Engineer: The target is the bacterial CRISPR-associated endonuclease Cas2: MLLLISYDLSKPGRDYSTLHQAIQRVGTWWHCLESVWIVETNRQAIDVRDEIKKYIDANDKLVVLRVGGGWGTYNLDNDCNRWLETRM

The starting nanobody, numbered sequentially along its chain, is: QVQLVETGGGLVQPGGSLKLSCAASGSLSSFIYVGWYRQAPGKQRELVATMYRRSPIYSEDSVKGRFTISRDNAKNTVYLQMNSLKPEDTAVYYCNAIPPTGDLPDYWGQGTQVTVSS

Predicted complex (target, then binder):
């Protein structure tokens, strides 16, 4: 299944490599927008939220949604579109 | 498929400077991480500096204040400015770029030799 992960980081200039690595460990990933990831996983959205929130601050915001079905993009690279086409 | 080619290596005296270039055959603008690694003879490849999109986010402790990573998306090029070079900086330097999707492999250049010697 596909999960969309989106966040608002209150301090966007910091080193978030540990957050990114945590998301990348969830499954094969799509990161074609600055604050949005899509991951392919068998894990539930709540379990992924609980894992990812360990790597952000109390002032940060996070949502994890199951996604699928129809999709559209504008001005994204071919690799980004192909990832969606093959998985949505 | 993007190819990465490093240039700018060479022989330099201690205290000298070099600027490494990593030219991409395609667009770098979509890559989420770009970075420089180095490998000295008989050692494991180590991370030197990393940039997330347009922001430098990491430099290895031994190079902090001496090495600066940058990128020019219009030229599809990543740079490593190396100042105050020391003999322990002697290594093959590799460019690395991480694509925007996890189903693609990391891209690596062939490396460029940097030798710091009296």
């Amino acid at each position: 299944m596909l999960l969309l992960i989106s966040y608002d980081l209150s301090k966007p200039g910091r080193d978030y490599s540990t957050l990114h690595q945590a998301i990348q460990r969830v499954g094969t990933w799509w990161h074609c927008l600055e604050s949005v990831w899509i991951v392919e996983t068998n894990r539930q959205a709540i379990d992924v939220r609980d894992e990812i929130k360990k790597y952000i601050d109390a002032n940060d915001k996070l949502v994890v949604l199951r996604v699928g079905g129809g999709w559209g993009t504008y001005n994204l690279d071919n690799d980004c579109n192909r990832w969606l086409e093959t998985r949505m | 498929q993007v190819q990465l080619v490093e240039t700018g290596g060479g022989l330099v005296q201690p205290g000298g400077s070099l600027k490494l270039s990593c030219a991409a055959s395609g667009s770098l603008s979509s890559f989420i991480y770009v970075g420089w690694y180095r490998q000295a003879p008989g050692k494991q490849r180590e991370l030197v500096a990393t940039m997330y999109r347009r922001s430098p986010i990491y430099s290895e402790d031994s190079v902090k204040g001496r090495f600066t990573i940058s990128r020019d998306n219009a030229k599809n090029t990543v740079y490593l400015q190396m100042n105050s070079l020391k003999p322990e900086d002697t290594a093959v330097y590799y460019c690395n770029a991480i694509p925007p999707t996890g189903d693609l492999p990391d891209y690596w250049g062939q490396g460029t030799q940097v030798t710091v010697s009296s």

Analyst: All structures and effects on binding here are computed by a model rather than measured.

Engineer: What does Tyr52Arg do in the binder's CDR2?

Analyst: The modelled interface deteriorates sharply. Tyr52 rests against the target's His20 and His31 and hydrogen-bonds to His31. With arginine there is no reliable pose, which suggests that a flexible, charged chain cannot replace the phenol ring.

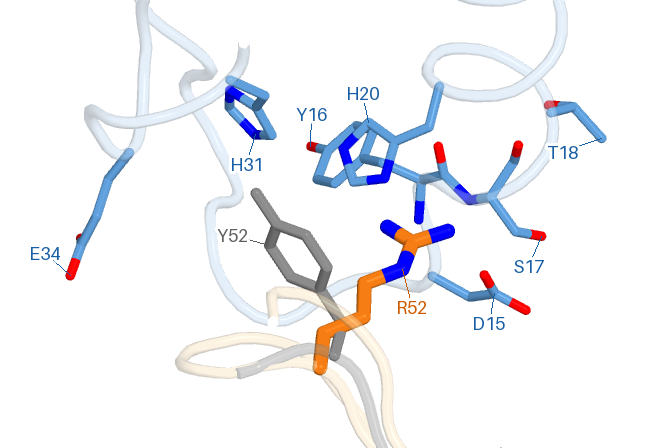
Tyr52Arg is laid onto the earlier pose near target His20, His31 and Glu34, with the old side chain gray, the new one orange and target residues blue. These views use one predicted model apiece and draw its polar contacts as dashes; only those that persist from model to model count as bonds in the text.

Engineer: And Gly102Thr, in CDR3?

Analyst: The predicted effect is strongly negative. Gly102 makes a backbone-to-backbone hydrogen bond with Trp29, on a target strand. The candidate cannot be placed with confidence, perhaps because branched threonine crowds that close approach.

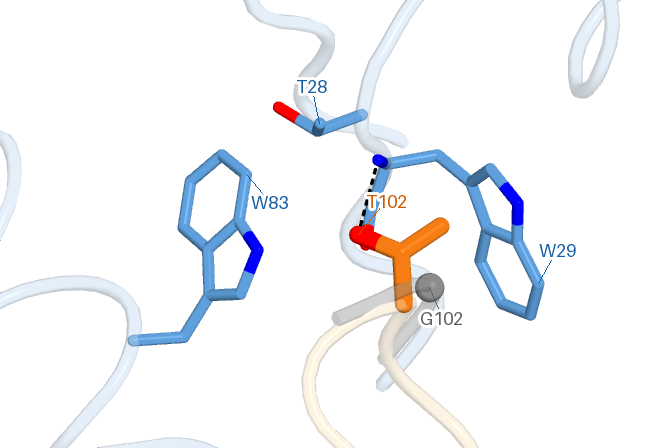
Gly102Thr is shown with target Thr28, Trp29 and Trp83.

Engineer: What about Gly102Ser?

Analyst: The modelled interface improves, and this candidate becomes the reference. Serine keeps the backbone pairing, adds a hydrogen bond to the target's Trp29 backbone and nestles against Thr28 and Trp29, although binder Ile98 loses touch with Trp29. A small, unbranched hydroxyl side chain seems to suit the space.

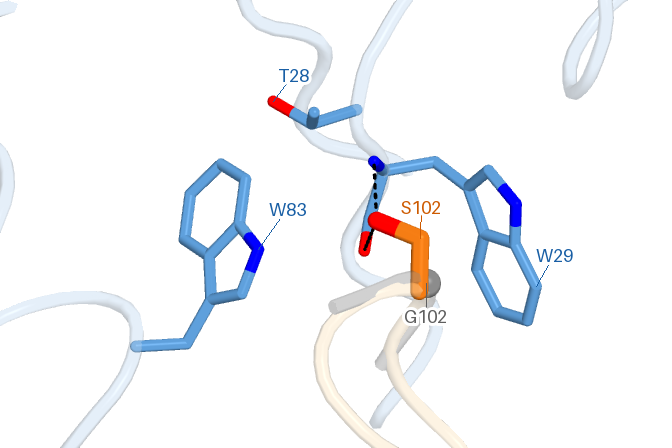
Gly102Ser appears beside target Thr28, Trp29 and Trp83.

Engineer: How does Pro100Arg fare in the same loop?

Analyst: Its predicted effect is negative. Like proline, arginine pairs with the target's His31 backbone and touches Cys32 and Cys80. Elsewhere, binder Ser30 stops leaning on target Asp77, and binder Arg53 loses its bond to the His31 backbone. A charge may sit poorly beside the cysteines.

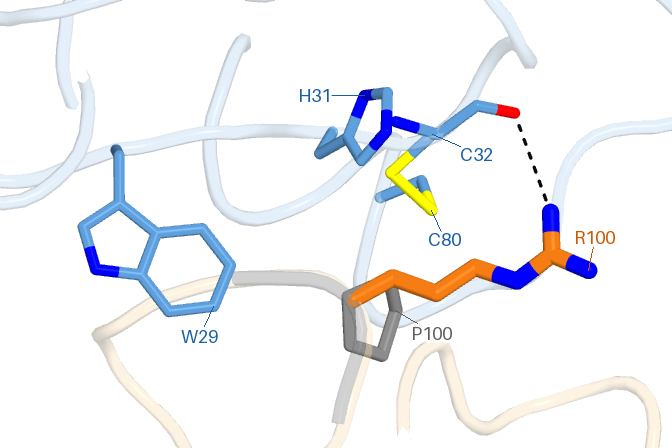
Pro100Arg is shown with target Trp29, His31, Cys32 and Cys80.

Engineer: Suppose Tyr52Phe, Thr101Asn and Asp103Ser come together.

Analyst: The modelled interface deteriorates badly. The pose shifts, and Phe52 lacks tyrosine's hold on target His20 and its hydrogen bond to His31. In CDR3, Asn101 bonds to the target's Asp79 backbone but gives up Trp30, while Ser103 trades a salt bridge with target Arg87 for a hydrogen bond. No single swap can be blamed from this candidate.

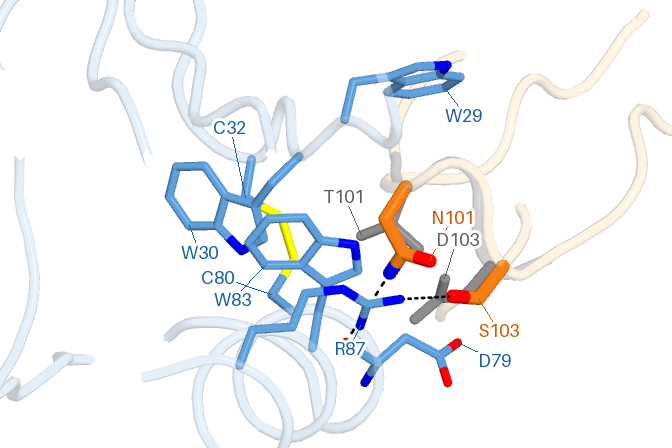
Thr101Asn and Asp103Ser are drawn with target residues including Trp30, Asp79, Trp83 and Arg87.

Engineer: And Ile32Met in CDR1, with Arg54Asn in CDR2 and Pro100Arg?

Analyst: The predicted effect is positive, and all three enter the reference. Met32 keeps isoleucine's contacts with target Trp29 and His31 and also reaches Trp37. Position 54 has no lasting contact either way, and Arg100 keeps the target's His31 and Cys32 but not Cys80. Methionine's reach among the aromatic rings is a plausible cause, since Pro100Arg alone is unfavorable, but its share cannot be separated from that of Asn54.

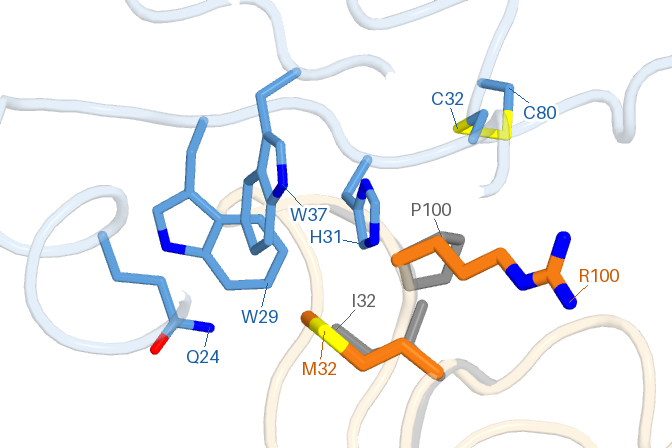
Pro100Arg and Ile32Met appear with target residues including Trp29, His31, Cys32 and Trp37.

Engineer: What happens with Thr101Arg?

Analyst: The modelled interface deteriorates severely. Thr101 tucks against the target's Trp30 and Trp83, whereas the arginine candidate finds no dependable pose. That site probably has little room for a long, charged chain.

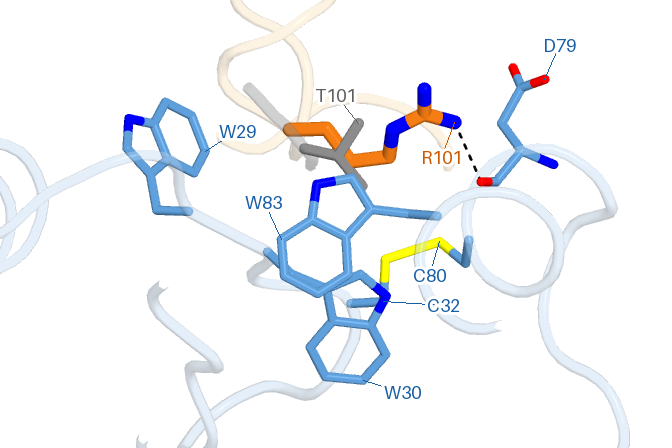
Thr101Arg is shown with target residues including Trp30, Cys80 and Trp83.

Engineer: How about Tyr52Ala, Arg53Tyr and Thr101Trp?

Analyst: Together they have a large negative predicted effect. They replace the ring against the target's histidines, the arginine touching its Leu33 backbone and Glu34, and the threonine against its tryptophans. No trustworthy pose emerges, and any of the three could be responsible.

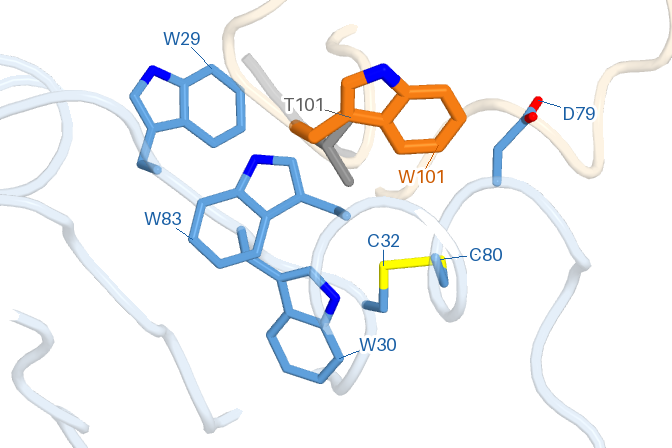
Thr101Trp is drawn with target residues including Trp30, Asp79 and Trp83.

Engineer: Then Tyr52Arg, Ile57Glu and Thr101Met?

Analyst: The modelled interface deteriorates greatly. Arg52 bonds to target His20 but abandons His31. In CDR2, Glu57 loses isoleucine's contact with target Asp15, possibly through like-charge repulsion. Met101 spreads over the target's Trp30, Asp79, Cys80 and Trp83, while binder Met32 slips off Trp37. The individual effects remain entangled.

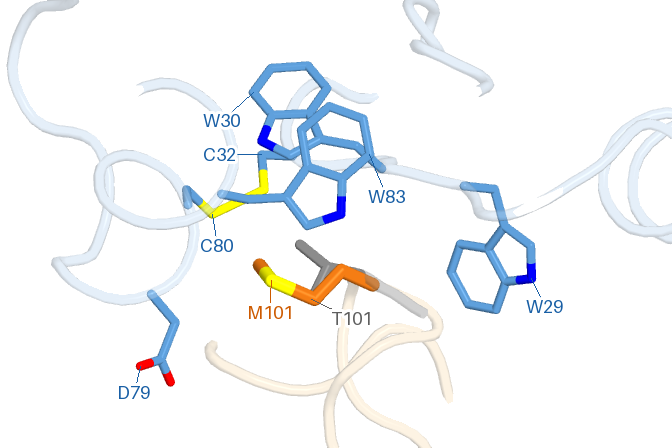
Thr101Met appears with target residues including Trp30, Asp79, Cys80 and Trp83.

Engineer: What does Tyr58Trp do in CDR2?

Analyst: The predicted effect is about neutral, so the reference stays. Both rings only graze the target's Asp15, so the larger one seems to have little to engage.

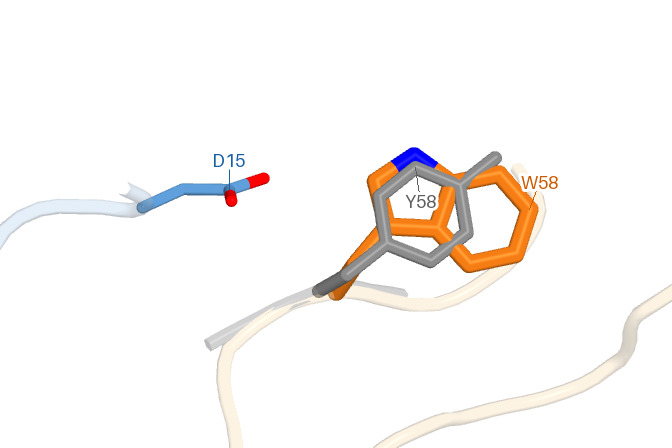
Tyr58Trp is shown beside target Asp15.

Engineer: And Thr101Trp by itself?

Analyst: The predicted effect is heavily negative. Tryptophan keeps target Trp83 and reaches Asp79 and Cys80, but loses Trp30. Binder Ser30 drops its hydrogen bond to Asp77, Asp103 comes away from Trp83, and Leu104 leaves Asp79. The bulky ring appears to displace its neighbors.

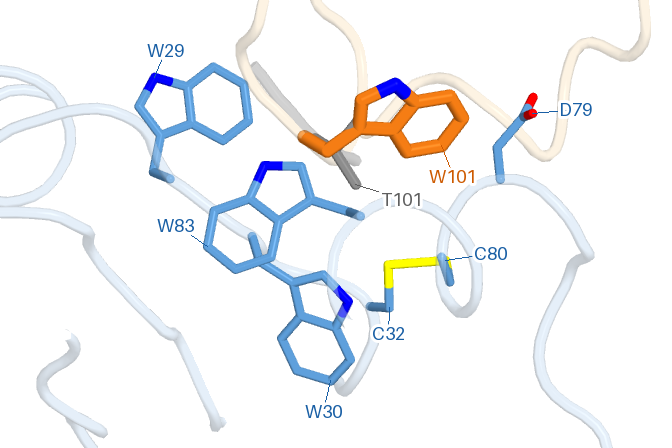
Thr101Trp is shown with target residues including Trp30, Asp79, Cys80 and Trp83.

Engineer: What comes of Arg100Met?

Analyst: The modelled interface improves, making this the reference. Methionine keeps the same backbone bond with target His31 and contact with Cys32, while binder Arg53 moves its bond from the Leu33 backbone back to that of His31. Such similar contacts explain little, but an uncharged, hydrophobic chain may suit this spot better.

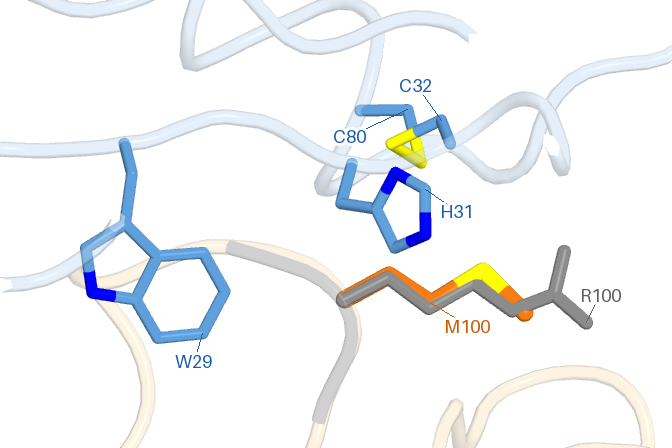
Arg100Met appears with target Trp29, His31, Cys32 and Cys80.

Engineer: How does Leu104His fare, further along CDR3?

Analyst: Here the predicted effect is negative. Histidine retains leucine's contact with target Asp79 and adds a hydrogen bond to it, while binder Ile57 loses Asp15. The contacts give no clear reason, though the new bond may not repay the cost of shedding water.

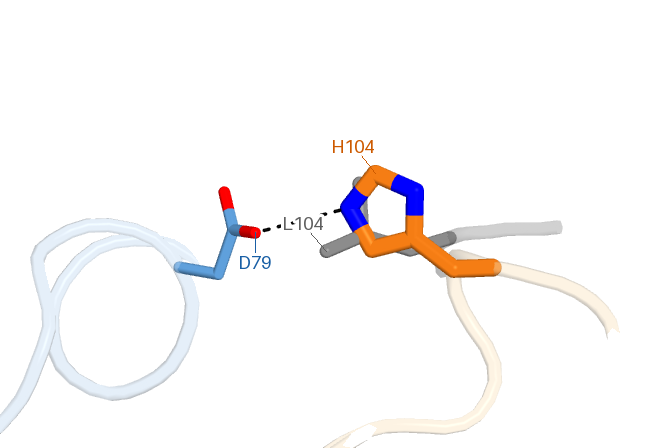
Leu104His is drawn beside target Asp79.

Engineer: What about Ser30Ala and Tyr33Phe in CDR1, plus Arg53His?

Analyst: The modelled interface deteriorates drastically. Ala30 loses the hydrogen bond to target Asp77, and Phe33 loses the one to His20, though its ring lies against His20 and His31. His53 holds nothing steadily, where arginine engages the target's His31 backbone and Glu34. Three polar links vanish together, so their separate worth is unknown.

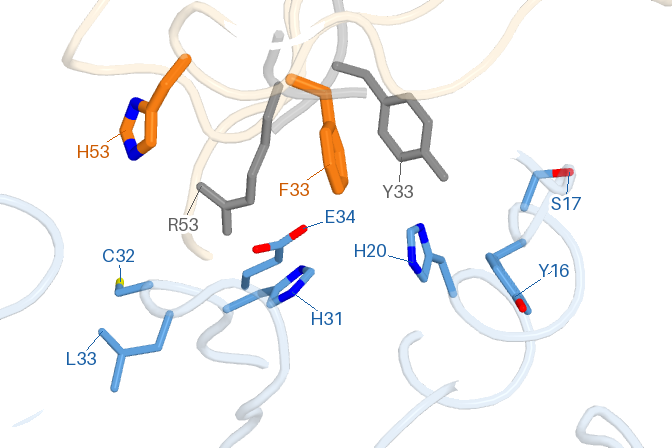
Tyr33Phe and Arg53His are shown with target residues including His20, His31 and Glu34.

Engineer: And Met32Ser?

Analyst: A strongly negative effect is predicted. Methionine lies against the target's Trp29, His31 and Trp37, while serine only brushes His31. Isoleucine also covers Trp29 and His31, so this aromatic patch seems to need a sizeable hydrophobic partner.

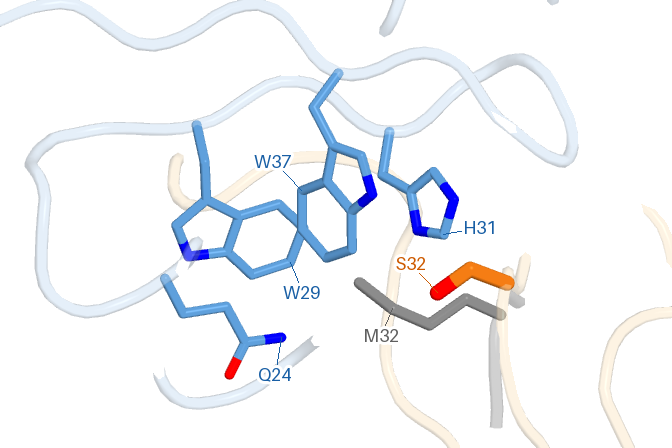
Met32Ser appears with target Gln24, Trp29, His31 and Trp37.

Engineer: What does Tyr52Phe do alone?

Analyst: The modelled interface deteriorates steeply. In the reference, Tyr52 hydrogen-bonds to both target His31 and the Glu34 backbone. Phenylalanine still touches those residues, but loses both bonds and the contact with His20. Only the hydroxyl is removed, so it appears central to seating the ring.

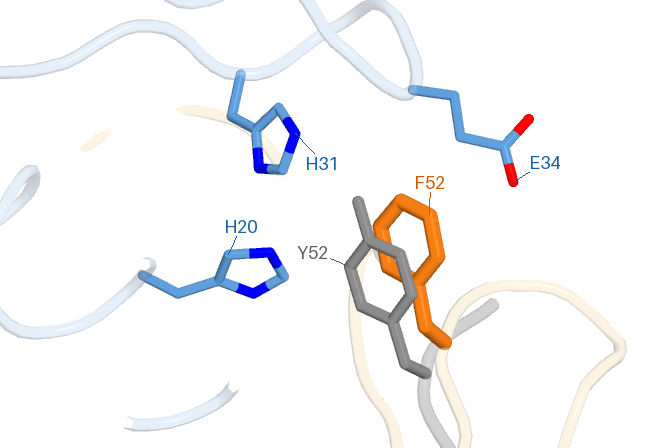
Tyr52Phe is shown with target His20, His31 and Glu34.

Engineer: How about Asp103Leu?

Analyst: The predicted effect is negative. Leucine keeps the contact with target Trp83 and adds Arg82, but forfeits the salt bridge to Arg87. The extra packing apparently cannot make up for the charge pair.

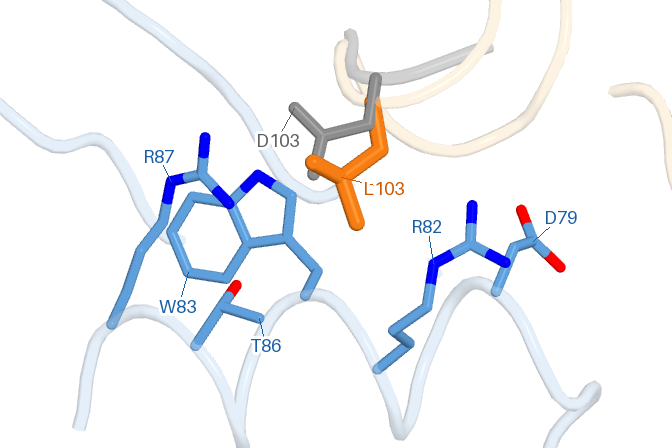
Asp103Leu is drawn with target residues including Arg82, Trp83 and Arg87.

Engineer: And Tyr52Ser?

Analyst: The modelled interface deteriorates by a wide margin. Ser52 makes no stable contact, and neighboring Arg53 exchanges its bond to the target's His31 backbone for a salt bridge with Glu34. A hydroxyl seems of little use without the ring to carry it to the target.

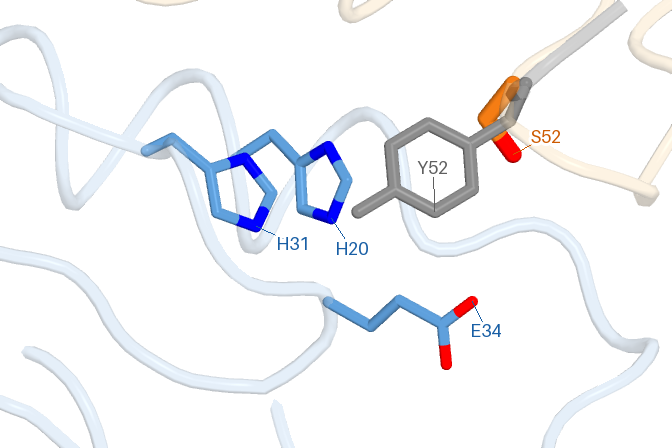
Tyr52Ser appears with target His20, His31 and Glu34.

Engineer: What happens with Ser102Lys?

Analyst: The predicted effect is severely negative. Lysine keeps the backbone pairing and packing with target Trp29, but loses serine's additional hydrogen bond and the Thr28 contact. Glycine manages without those too, so lysine's size or charge is probably part of the problem.

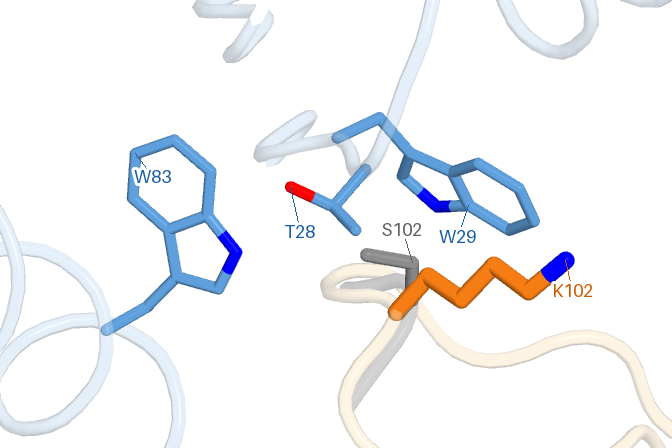
Ser102Lys is shown with target Thr28, Trp29 and Trp83.

Engineer: Which design comes out best overall?

Analyst: The reference carrying Ile32Met, Arg54Asn, Pro100Met and Gly102Ser. Its modelled interface is confidently placed and greatly improved over the start. Its sequence is: QVQLVETGGGLVQPGGSLKLSCAASGSLSSFMYVGWYRQAPGKQRELVATMYRNSPIYSEDSVKGRFTISRDNAKNTVYLQMNSLKPEDTAVYYCNAIPMTSDLPDYWGQGTQVTVSS

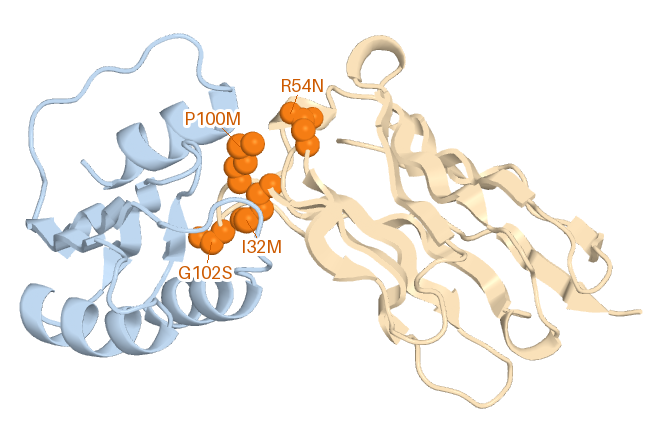
The whole final complex shows the target pale blue, the binder pale orange and the side chains that differ from the start as orange spheres.

Engineer: What does this target want from a binder?

Analyst: The predictions favor a CDR3 whose backbone pairs with the target's His31 and Trp29 through positions 100 and 102. They prefer methionine to arginine at 100, compact threonine at 101 against the target's Trp30 and Trp83, and serine at 102. Aspartate at 103 suits target Arg87, and leucine does better than histidine at 104.

In the other loops, they favor a hydrophobic chain at 32 reaching the target's Trp29, His31 and Trp37, and tyrosine at 52, with both ring and hydroxyl. The polar links from binder Ser30, Tyr33 and Arg53 look worth keeping, though those residues are only swapped in combination.

The predictions argue against replacing Tyr52, shrinking 32 to serine, dropping the charge at 103, and putting large side chains at 101 or anything bigger than serine at 102.